The target was a DUF4189 domain-containing protein from Dyella.

Target sequence: MNKNMIKWIIGATLLLVTTLTHAQAGPCPPGMSEYPGSNGIPSCGPLRSDYEQPKGYWADQWAAVARSNNGTDGFALDQPNEETAKQASLENCTVMGGTQCAVEVTYKNTCIAVAKGVDEAGQAHSTISTAGTPRGAMKEALKTCKKTSEKHSCQLSGIACGLPKWVSY

Starting minibinder sequence: SRGAELIILDENIFRVVGRDFVYEFEFDPETNLYTETDLADEDKTEYILTPQAAKSLVDWLLQ

Predicted complex (target, then binder):
């Protein structure tokens, strides 16, 4: 993940901590803005800045998992919308030899990891987890797999990301 | 692209190298599985991946 994307993910939280300053013309001192107050008395507070315009936007991207009845999965990554992610996952499931493929999940703006394992009774289990990075999703999927399966049987069987894409004007 | 580079070490070993990571993938033909390790990570955590999972991860990193 590049530093700009990290700042975006953390930035929603950090905007609440940033060094916003106050300015207001009128009854407030320089450096403050007027806000509605109690009993009709105005209050003074932080400056508002609205002169910065974005030079682009973050477009959603989608990932999907399709499952078959014969144990093959299909994955879609970096799709522009949910419907294309569904269609790509189904196509990939079929191309990989899956039969009766059906979409199990779609997610936007995350990574999906699938882990598979076998319990003490020999029964197969599958776990799907999400996280903001592929390795984060891999870690969570294996952690969950080890709760329900023999830990030596757990392996990652799929990884698919759809993370936001910067689109410049 | 994410800036990662693919480096082939031999028939069954390759690396995907980015600014903050060095992922080494080793294929075991007896199990048909990959072991992935981040060589830049102090803990050297290993992940076991099917060929499909390894391909998906590598493709995504190289975009």
């Amino acid at each position: 993940m590049n530093k700009n994307m990290i700042k975006w993910i953390i930035g929603a939280t950090l905007l609440l901590v940033t060094t916003l300053t106050h300015a207001q013309a009128g009854p407030c001192p320089p450096g403050m803005s007027e806000y509605p107050g109690s009993n009709g008395i105005p209050s003074c507070g932080p400056l508002r800045s609205d002169y910065e315009q974005p030079k682009g936007y973050w477009a959603d991207q989608w990932a999907a998992v399709a499952r078959s009845n014969n144990g093959t999965d299909g994955f879609a990554l970096d799709q522009p919308n949910e419907e294309t992610a569904k269609q790509a996952s189904l196509e990939n499931c079929t191309v990989m030899g899956g039969t009766q493929c059906a979409v199990e999940v779609t997610y936007k703006n995350t990574c999906i990891a699938v882990a598979k394992g076998v319990d003490e009774a020999g029964q197969a289990h599958s776990t799907i987890s999400t996280a903001g990075t592929p390795r984060g999703a891999m870690k969570e999927a294996l952690k969950t797999c080890k709760k329900t399966s023999e830990k030596h049987s757990c392996q990652l069987s799929g990884i698919a990301c759809g993370l936001p894409k910067w689109v410049s004007y | 692209s994410r800036g990662a580079e693919l480096i082939i070490l031999d028939e069954n070993i390759f690396r995907v190298v980015g600014r903050d990571f060095v992922y080494e993938f080793e294929f075991d033909p007896e199990t048909n599985l990959y072991t992935e390790t981040d060589l830049a990570d102090e803990d050297k955590t290993e992940y076991i991946l099917t060929p499909q999972a390894a391909k998906s991860l590598v493709d995504w990193l190289l975009q």

Every structure and outcome described here was computed, and none was measured.

The first mutant, L49->P, altered a leucine in the binder's fifth strand that rested against target L156. Predicted binding was greatly reduced, and the starting design remained the incumbent. The model could not settle on a bound arrangement. Proline lacks an amide hydrogen and restricts the backbone, so it probably distorted the stretch where binder I48 and T50 made main-chain hydrogen bonds with target L156.

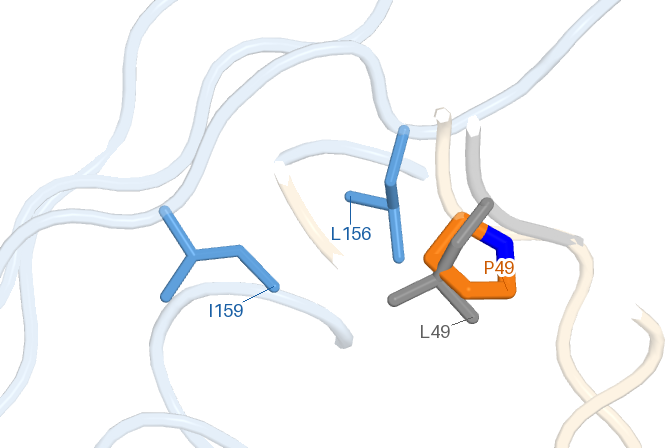
L49->P laid onto the earlier pose near target L156 and I159, with the old side chain gray, the new one orange and target residues blue. Only one of the repeated predictions is pictured each time, with dashes for its possible hydrogen bonds; the description keeps to bonds found in a majority of the models.

R2->H replaced a loop arginine near the binder's N-terminus that formed a salt bridge with target D78. Predicted binding was essentially unchanged, and the arginine was kept. Histidine found no lasting partner, while binder Q63 picked up a hydrogen bond to D78. Either the salt bridge contributed little or the new bond made up for it.

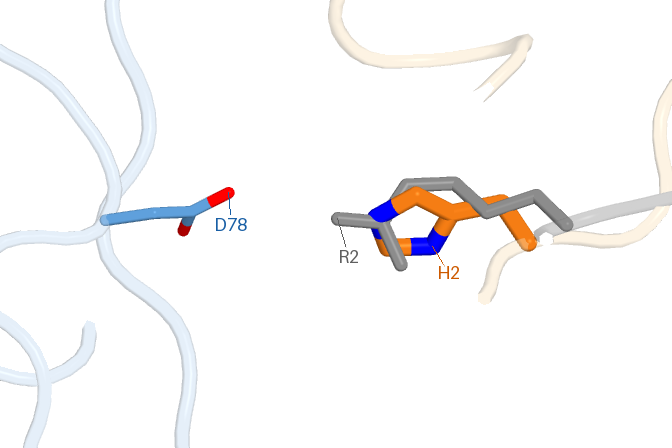
R2->H shown with target D78.

In the binder's helix, S56->L exchanged a serine that only grazed target I159. Predicted affinity increased, making this mutant the incumbent. The leucine lay against target F75, and target L156 gained a contact with binder A53 while losing one with Y47. Covering an aromatic ring with a nonpolar side chain, where serine had been too short to reach, was the likely benefit.

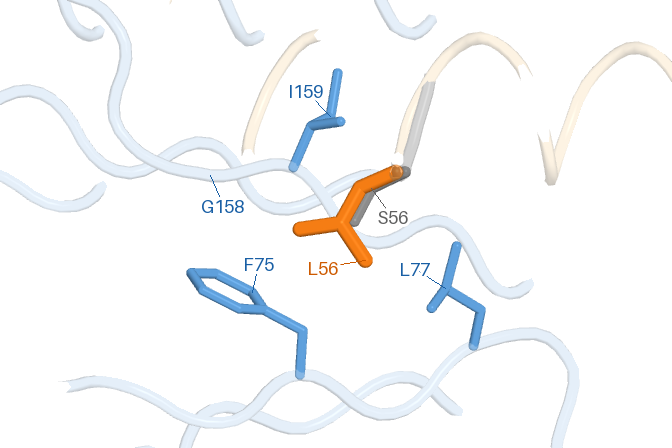
S56->L among target F75, L77, G158 and I159.

A53->F put a ring on the helix where alanine sat against target L156, S157 and G158. By the model, this mutant was far less likely to bind than the incumbent. No reliable complex emerged. Alanine's methyl group lay close to the target strand, and there was probably no room for phenylalanine without prying the two surfaces apart.

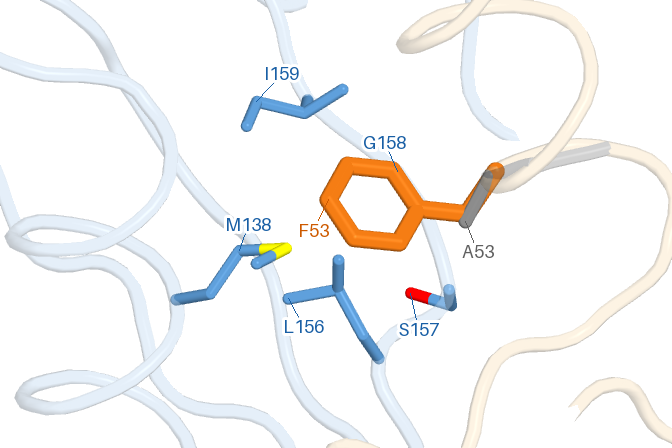
A53->F laid onto the earlier pose, with target M138 and L156 through I159.

A53->T made a smaller change to the same alanine facing target L156 through G158. It scored below the incumbent. The binder shifted, bringing threonine onto target I159, binder L56 onto P134, and binder L57 onto R135 and M138. Meanwhile binder I48 lost its backbone bond to target L156, L33 left Q155, and Y47 left R135. Even a small branched side chain seemed enough to disturb the strand pairing.

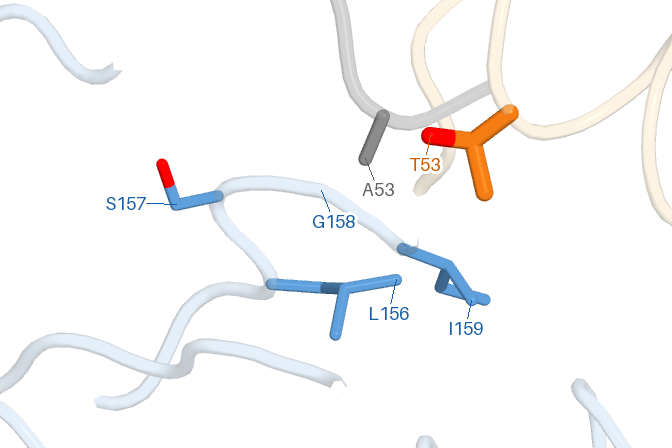
A53->T beside target L156, S157, G158 and I159.

Y47->Q removed a fifth-strand tyrosine that lay across R135, M138, K139 and L142 on a target helix. Predicted affinity decreased sharply. The model gave no dependable placement for the binder. Glutamine probably could not replace the broad ring, which suited both the hydrophobic residues and the aliphatic stems of the charged ones.

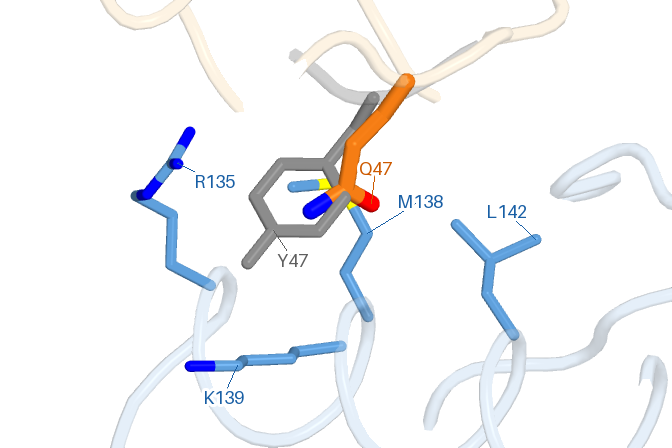
Y47->Q with target R135, M138, K139 and L142.

R2->E/L33->H/I48->W changed the arginine paired with target D78 and two strand residues that touched target Q155, of which I48 also bonded to the L156 backbone. The combination was expected to be a weaker binder. Tryptophan preserved the contacts of I48, but histidine hardly reached Q155, glutamate had no stable partner, and binder Y47 came away from target R135. An acid near D78 and poorer packing at Q155 were both plausible causes, and their effects could not be separated.

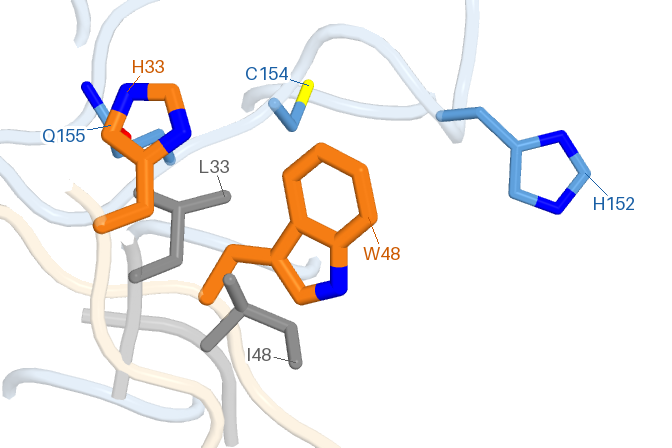
I48->W and L33->H near target H152, C154 and Q155.

L49->A/T50->S/L56->M spanned the binder's fifth strand, the following loop and the helix. In the incumbent, L49 touched target M138 and L156, T50 bonded to the L156 backbone and touched S157, and L56 covered F75. Predicted binding was reduced. Alanine retained only L156, serine kept the hydrogen bonds but lost S157, and methionine reached both F75 and I159. Binder L33 also lost target Q155, and Q52 lost its bond to D73. Thinner packing along the target strand may have been responsible, though no mutation was tested alone.

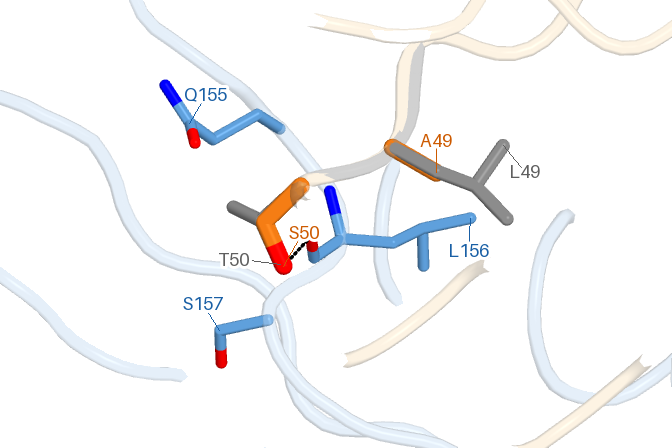
T50->S and L49->A by target Q155, L156 and S157, with the old binder laid onto the new pose.

R2->D, on its own, reversed the charge of the loop residue paired with target D78. This mutant scored far below the incumbent. Aspartate merely brushed target K3, and binder Y47 lost its contact with target R135. Since histidine had given up the same salt bridge without penalty, the likelier problem was the negative charge introduced near D78.

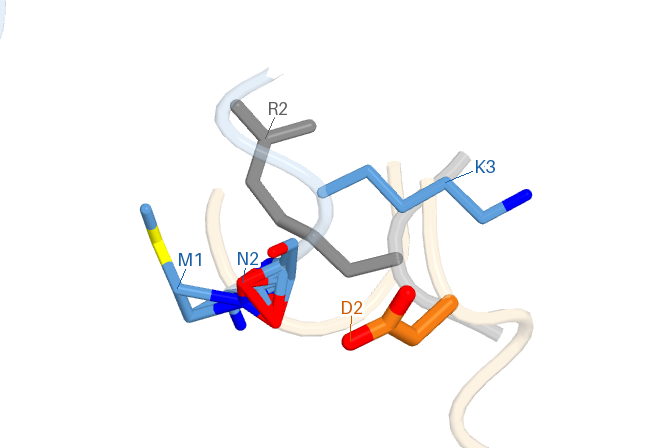
R2->D with target M1, N2 and K3, the old binder laid onto the new pose.

In the binder's third strand, Y23->E replaced a tyrosine that leaned on target R135. The model made it much less likely to bind. This was despite a new salt bridge from the glutamate to R135, plus contacts from binder Y47 to target L156 and from Q63 to D78. The contacts did not explain the loss. Possibly a ring against arginine was worth more than another acid, as binder E36 already supplied one.

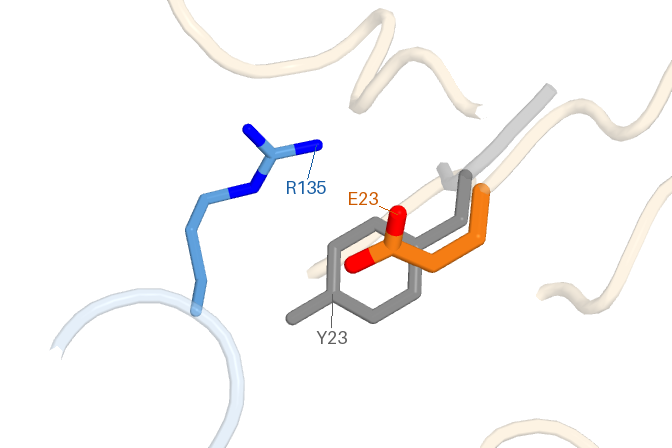
Y23->E beside target R135.

Q52->A shortened a glutamine early in the helix that hydrogen-bonded to the backbone of target D73 and rested on F75. A large decrease in predicted affinity followed. The binder's position became uncertain. Alanine has neither the reach nor the polar tip for those interactions, which suggested that they helped anchor this end of the helix.

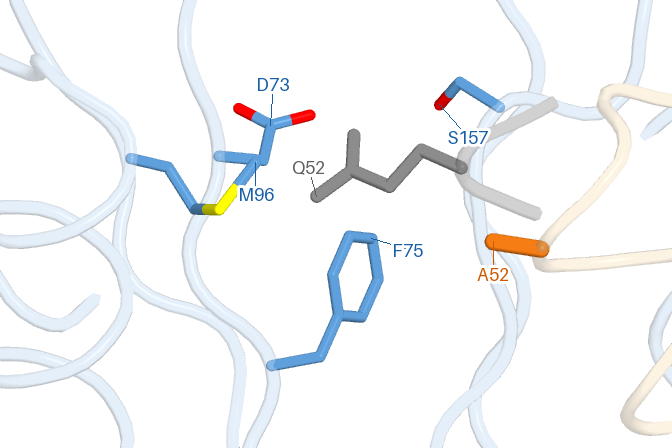
Q52->A with target D73, F75, M96 and S157.

E36->Q/Q52->L/A53->I altered the fourth-strand glutamate paired with target R135, the glutamine at D73 and F75, and the alanine against L156 through G158. The result was expected to be a far weaker binder. There was no trustworthy complex from which to read new contacts. Loss of a charge, loss of a hydrogen-bond donor and crowding at position 53 could each have contributed.

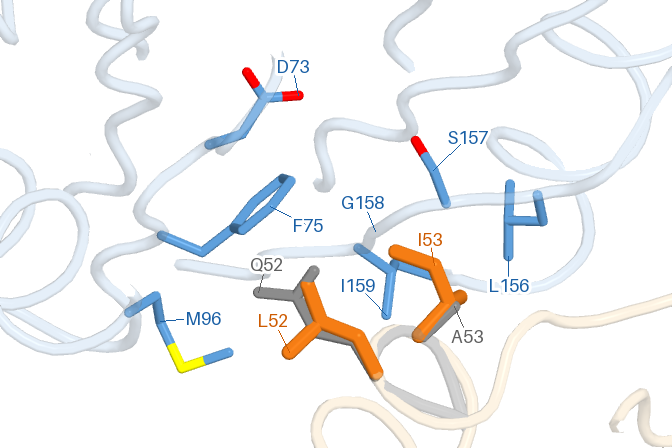
A53->I and Q52->L laid onto the earlier pose, with target D73, F75, M96 and L156 through I159.

R19->K/E26->V/Q52->R combined changes at a loop and a third-strand position, neither in regular contact with the target, with another replacement of the glutamine at target D73 and F75. Predicted binding improved, and all three mutations entered the incumbent. Arginine kept both of the glutamine's interactions and extended to target M96, while binder K19 and V26 stayed out of the interface. A longer hydrogen-bond donor at 52 was a plausible explanation, but the gain belonged to the set as a whole.

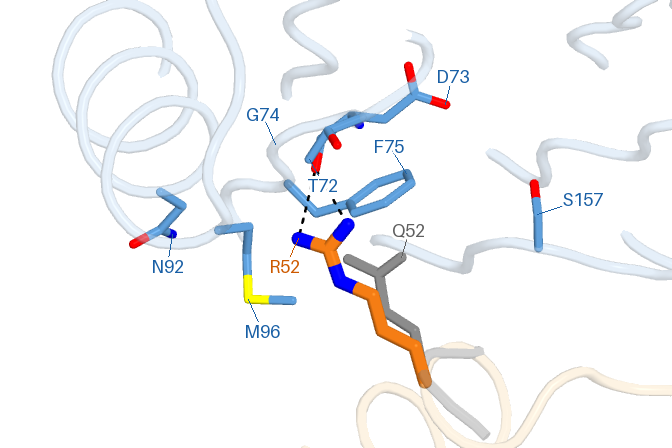
Q52->R among target D73, F75, N92, M96 and their neighbors.

L57->S took away a mid-helix leucine in contact with target P134 and I159. The mutant scored far below the new incumbent, and the model could not place it with any certainty. A small polar residue would probably have left that hydrophobic patch uncovered, and serine may also have destabilized the helix.

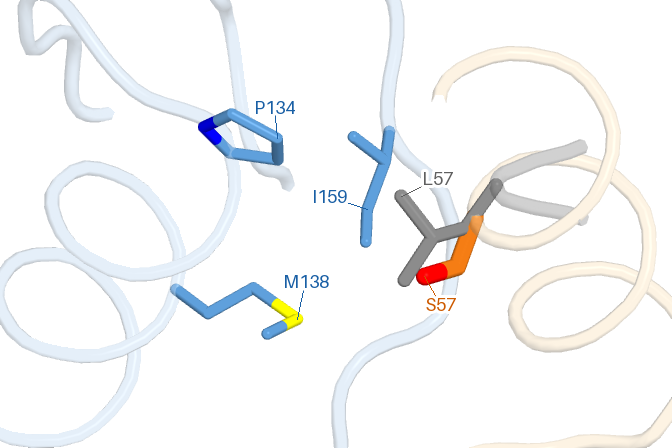
L57->S laid onto the earlier pose, with target P134, M138 and I159.

At the binder's C-terminus, Q63->R replaced a glutamine that made only marginal contact with target D78. This mutant was more likely to bind, by the model, and became the incumbent. Arginine formed a salt bridge with D78. Its length and positive charge apparently turned a passing encounter into a useful pairing, in keeping with the poor showing of acids at binder position 2.

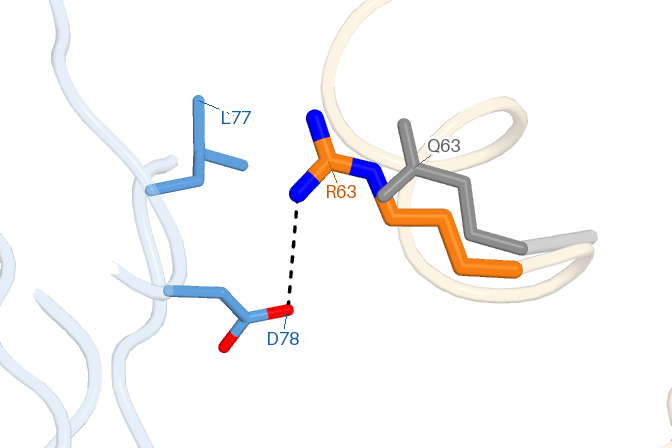
Q63->R next to target L77 and D78.

E36->W substituted a large aromatic residue for the fourth-strand glutamate that formed a salt bridge with target R135. Predicted binding was strongly reduced. Tryptophan lay against R135 and M138, binder D41 took over the salt bridge, and L57 reached M138. However, binder Y47 lost both R135 and M138, and the T45 backbone lost a hydrogen bond to R135. The indole seemed to have displaced Y47 from part of its site, at a cost the new contacts did not repay.

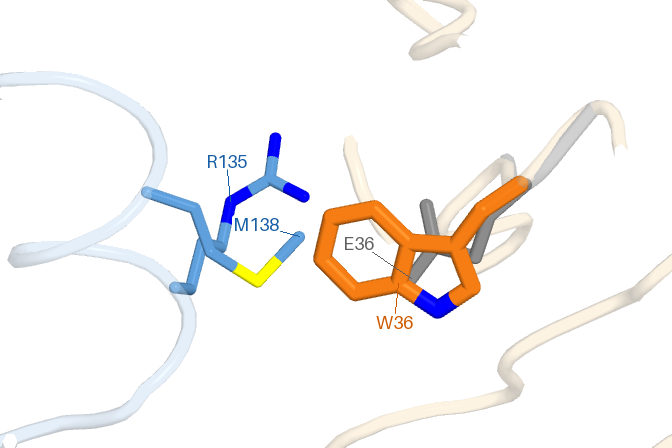
E36->W with target R135 and M138, the old binder laid onto the new pose.

L49->M changed the fifth-strand leucine that lay against target L156. Predicted affinity increased, and the mutation was retained. Methionine touched the same residue, and the backbone bond from binder T45 to target R135 disappeared, so the contacts offered no clear explanation. A flexible, unbranched hydrophobic side chain may simply have fitted the space better.

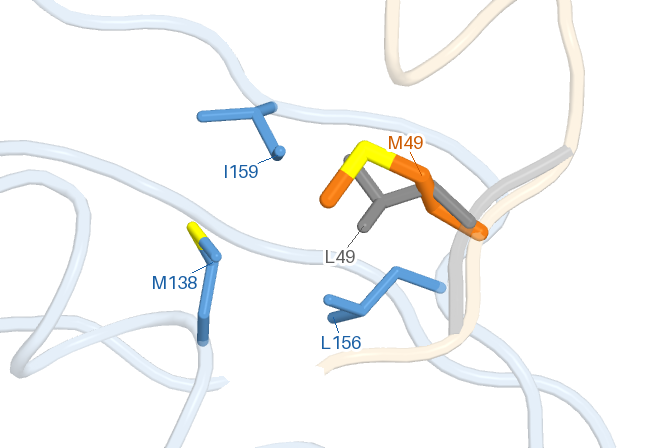
L49->M near target M138, L156 and I159.

The best design carried R19->K/E26->V/L49->M/Q52->R/S56->L/Q63->R. It was expected to be a far stronger binder than the starting design, and its interface was modelled with confidence.

Final sequence: SRGAELIILDENIFRVVGKDFVYEFVFDPETNLYTETDLADEDKTEYIMTPRAAKLLVDWLLR

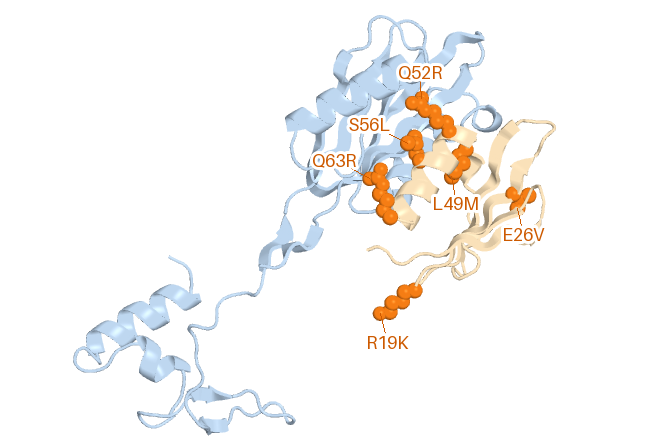
The whole final complex, with the target pale blue, the binder pale orange and side chains that differ from the start as orange spheres.

The predictions favored a binder that paired its backbone at positions 48 and 50 with target L156, with methionine between them and a small alanine at 53 against the target strand. Along the helix they favored hydrophobic side chains: leucine at 56 for target F75, and at 57 for P134 and I159. Binder W60 covered target L77, P134, C161 and L163, although it was never varied. Position 52 suited a long hydrogen-bond donor, and in the final design its arginine bonded to target N92 as well as the D73 backbone.

Around target R135, the preferred arrangement was tyrosine at binder positions 23 and 47 with glutamate at 36. Target D78 was best served by arginine at 63, while position 2 tolerated arginine or histidine. The predictions argued against proline at 49, added bulk at 53, tryptophan at 36, acids at 2 or 23, and smaller side chains at 47, 52 or 57. They also gave little reward to new contacts that came at the expense of the strand pairing or the tyrosine packing.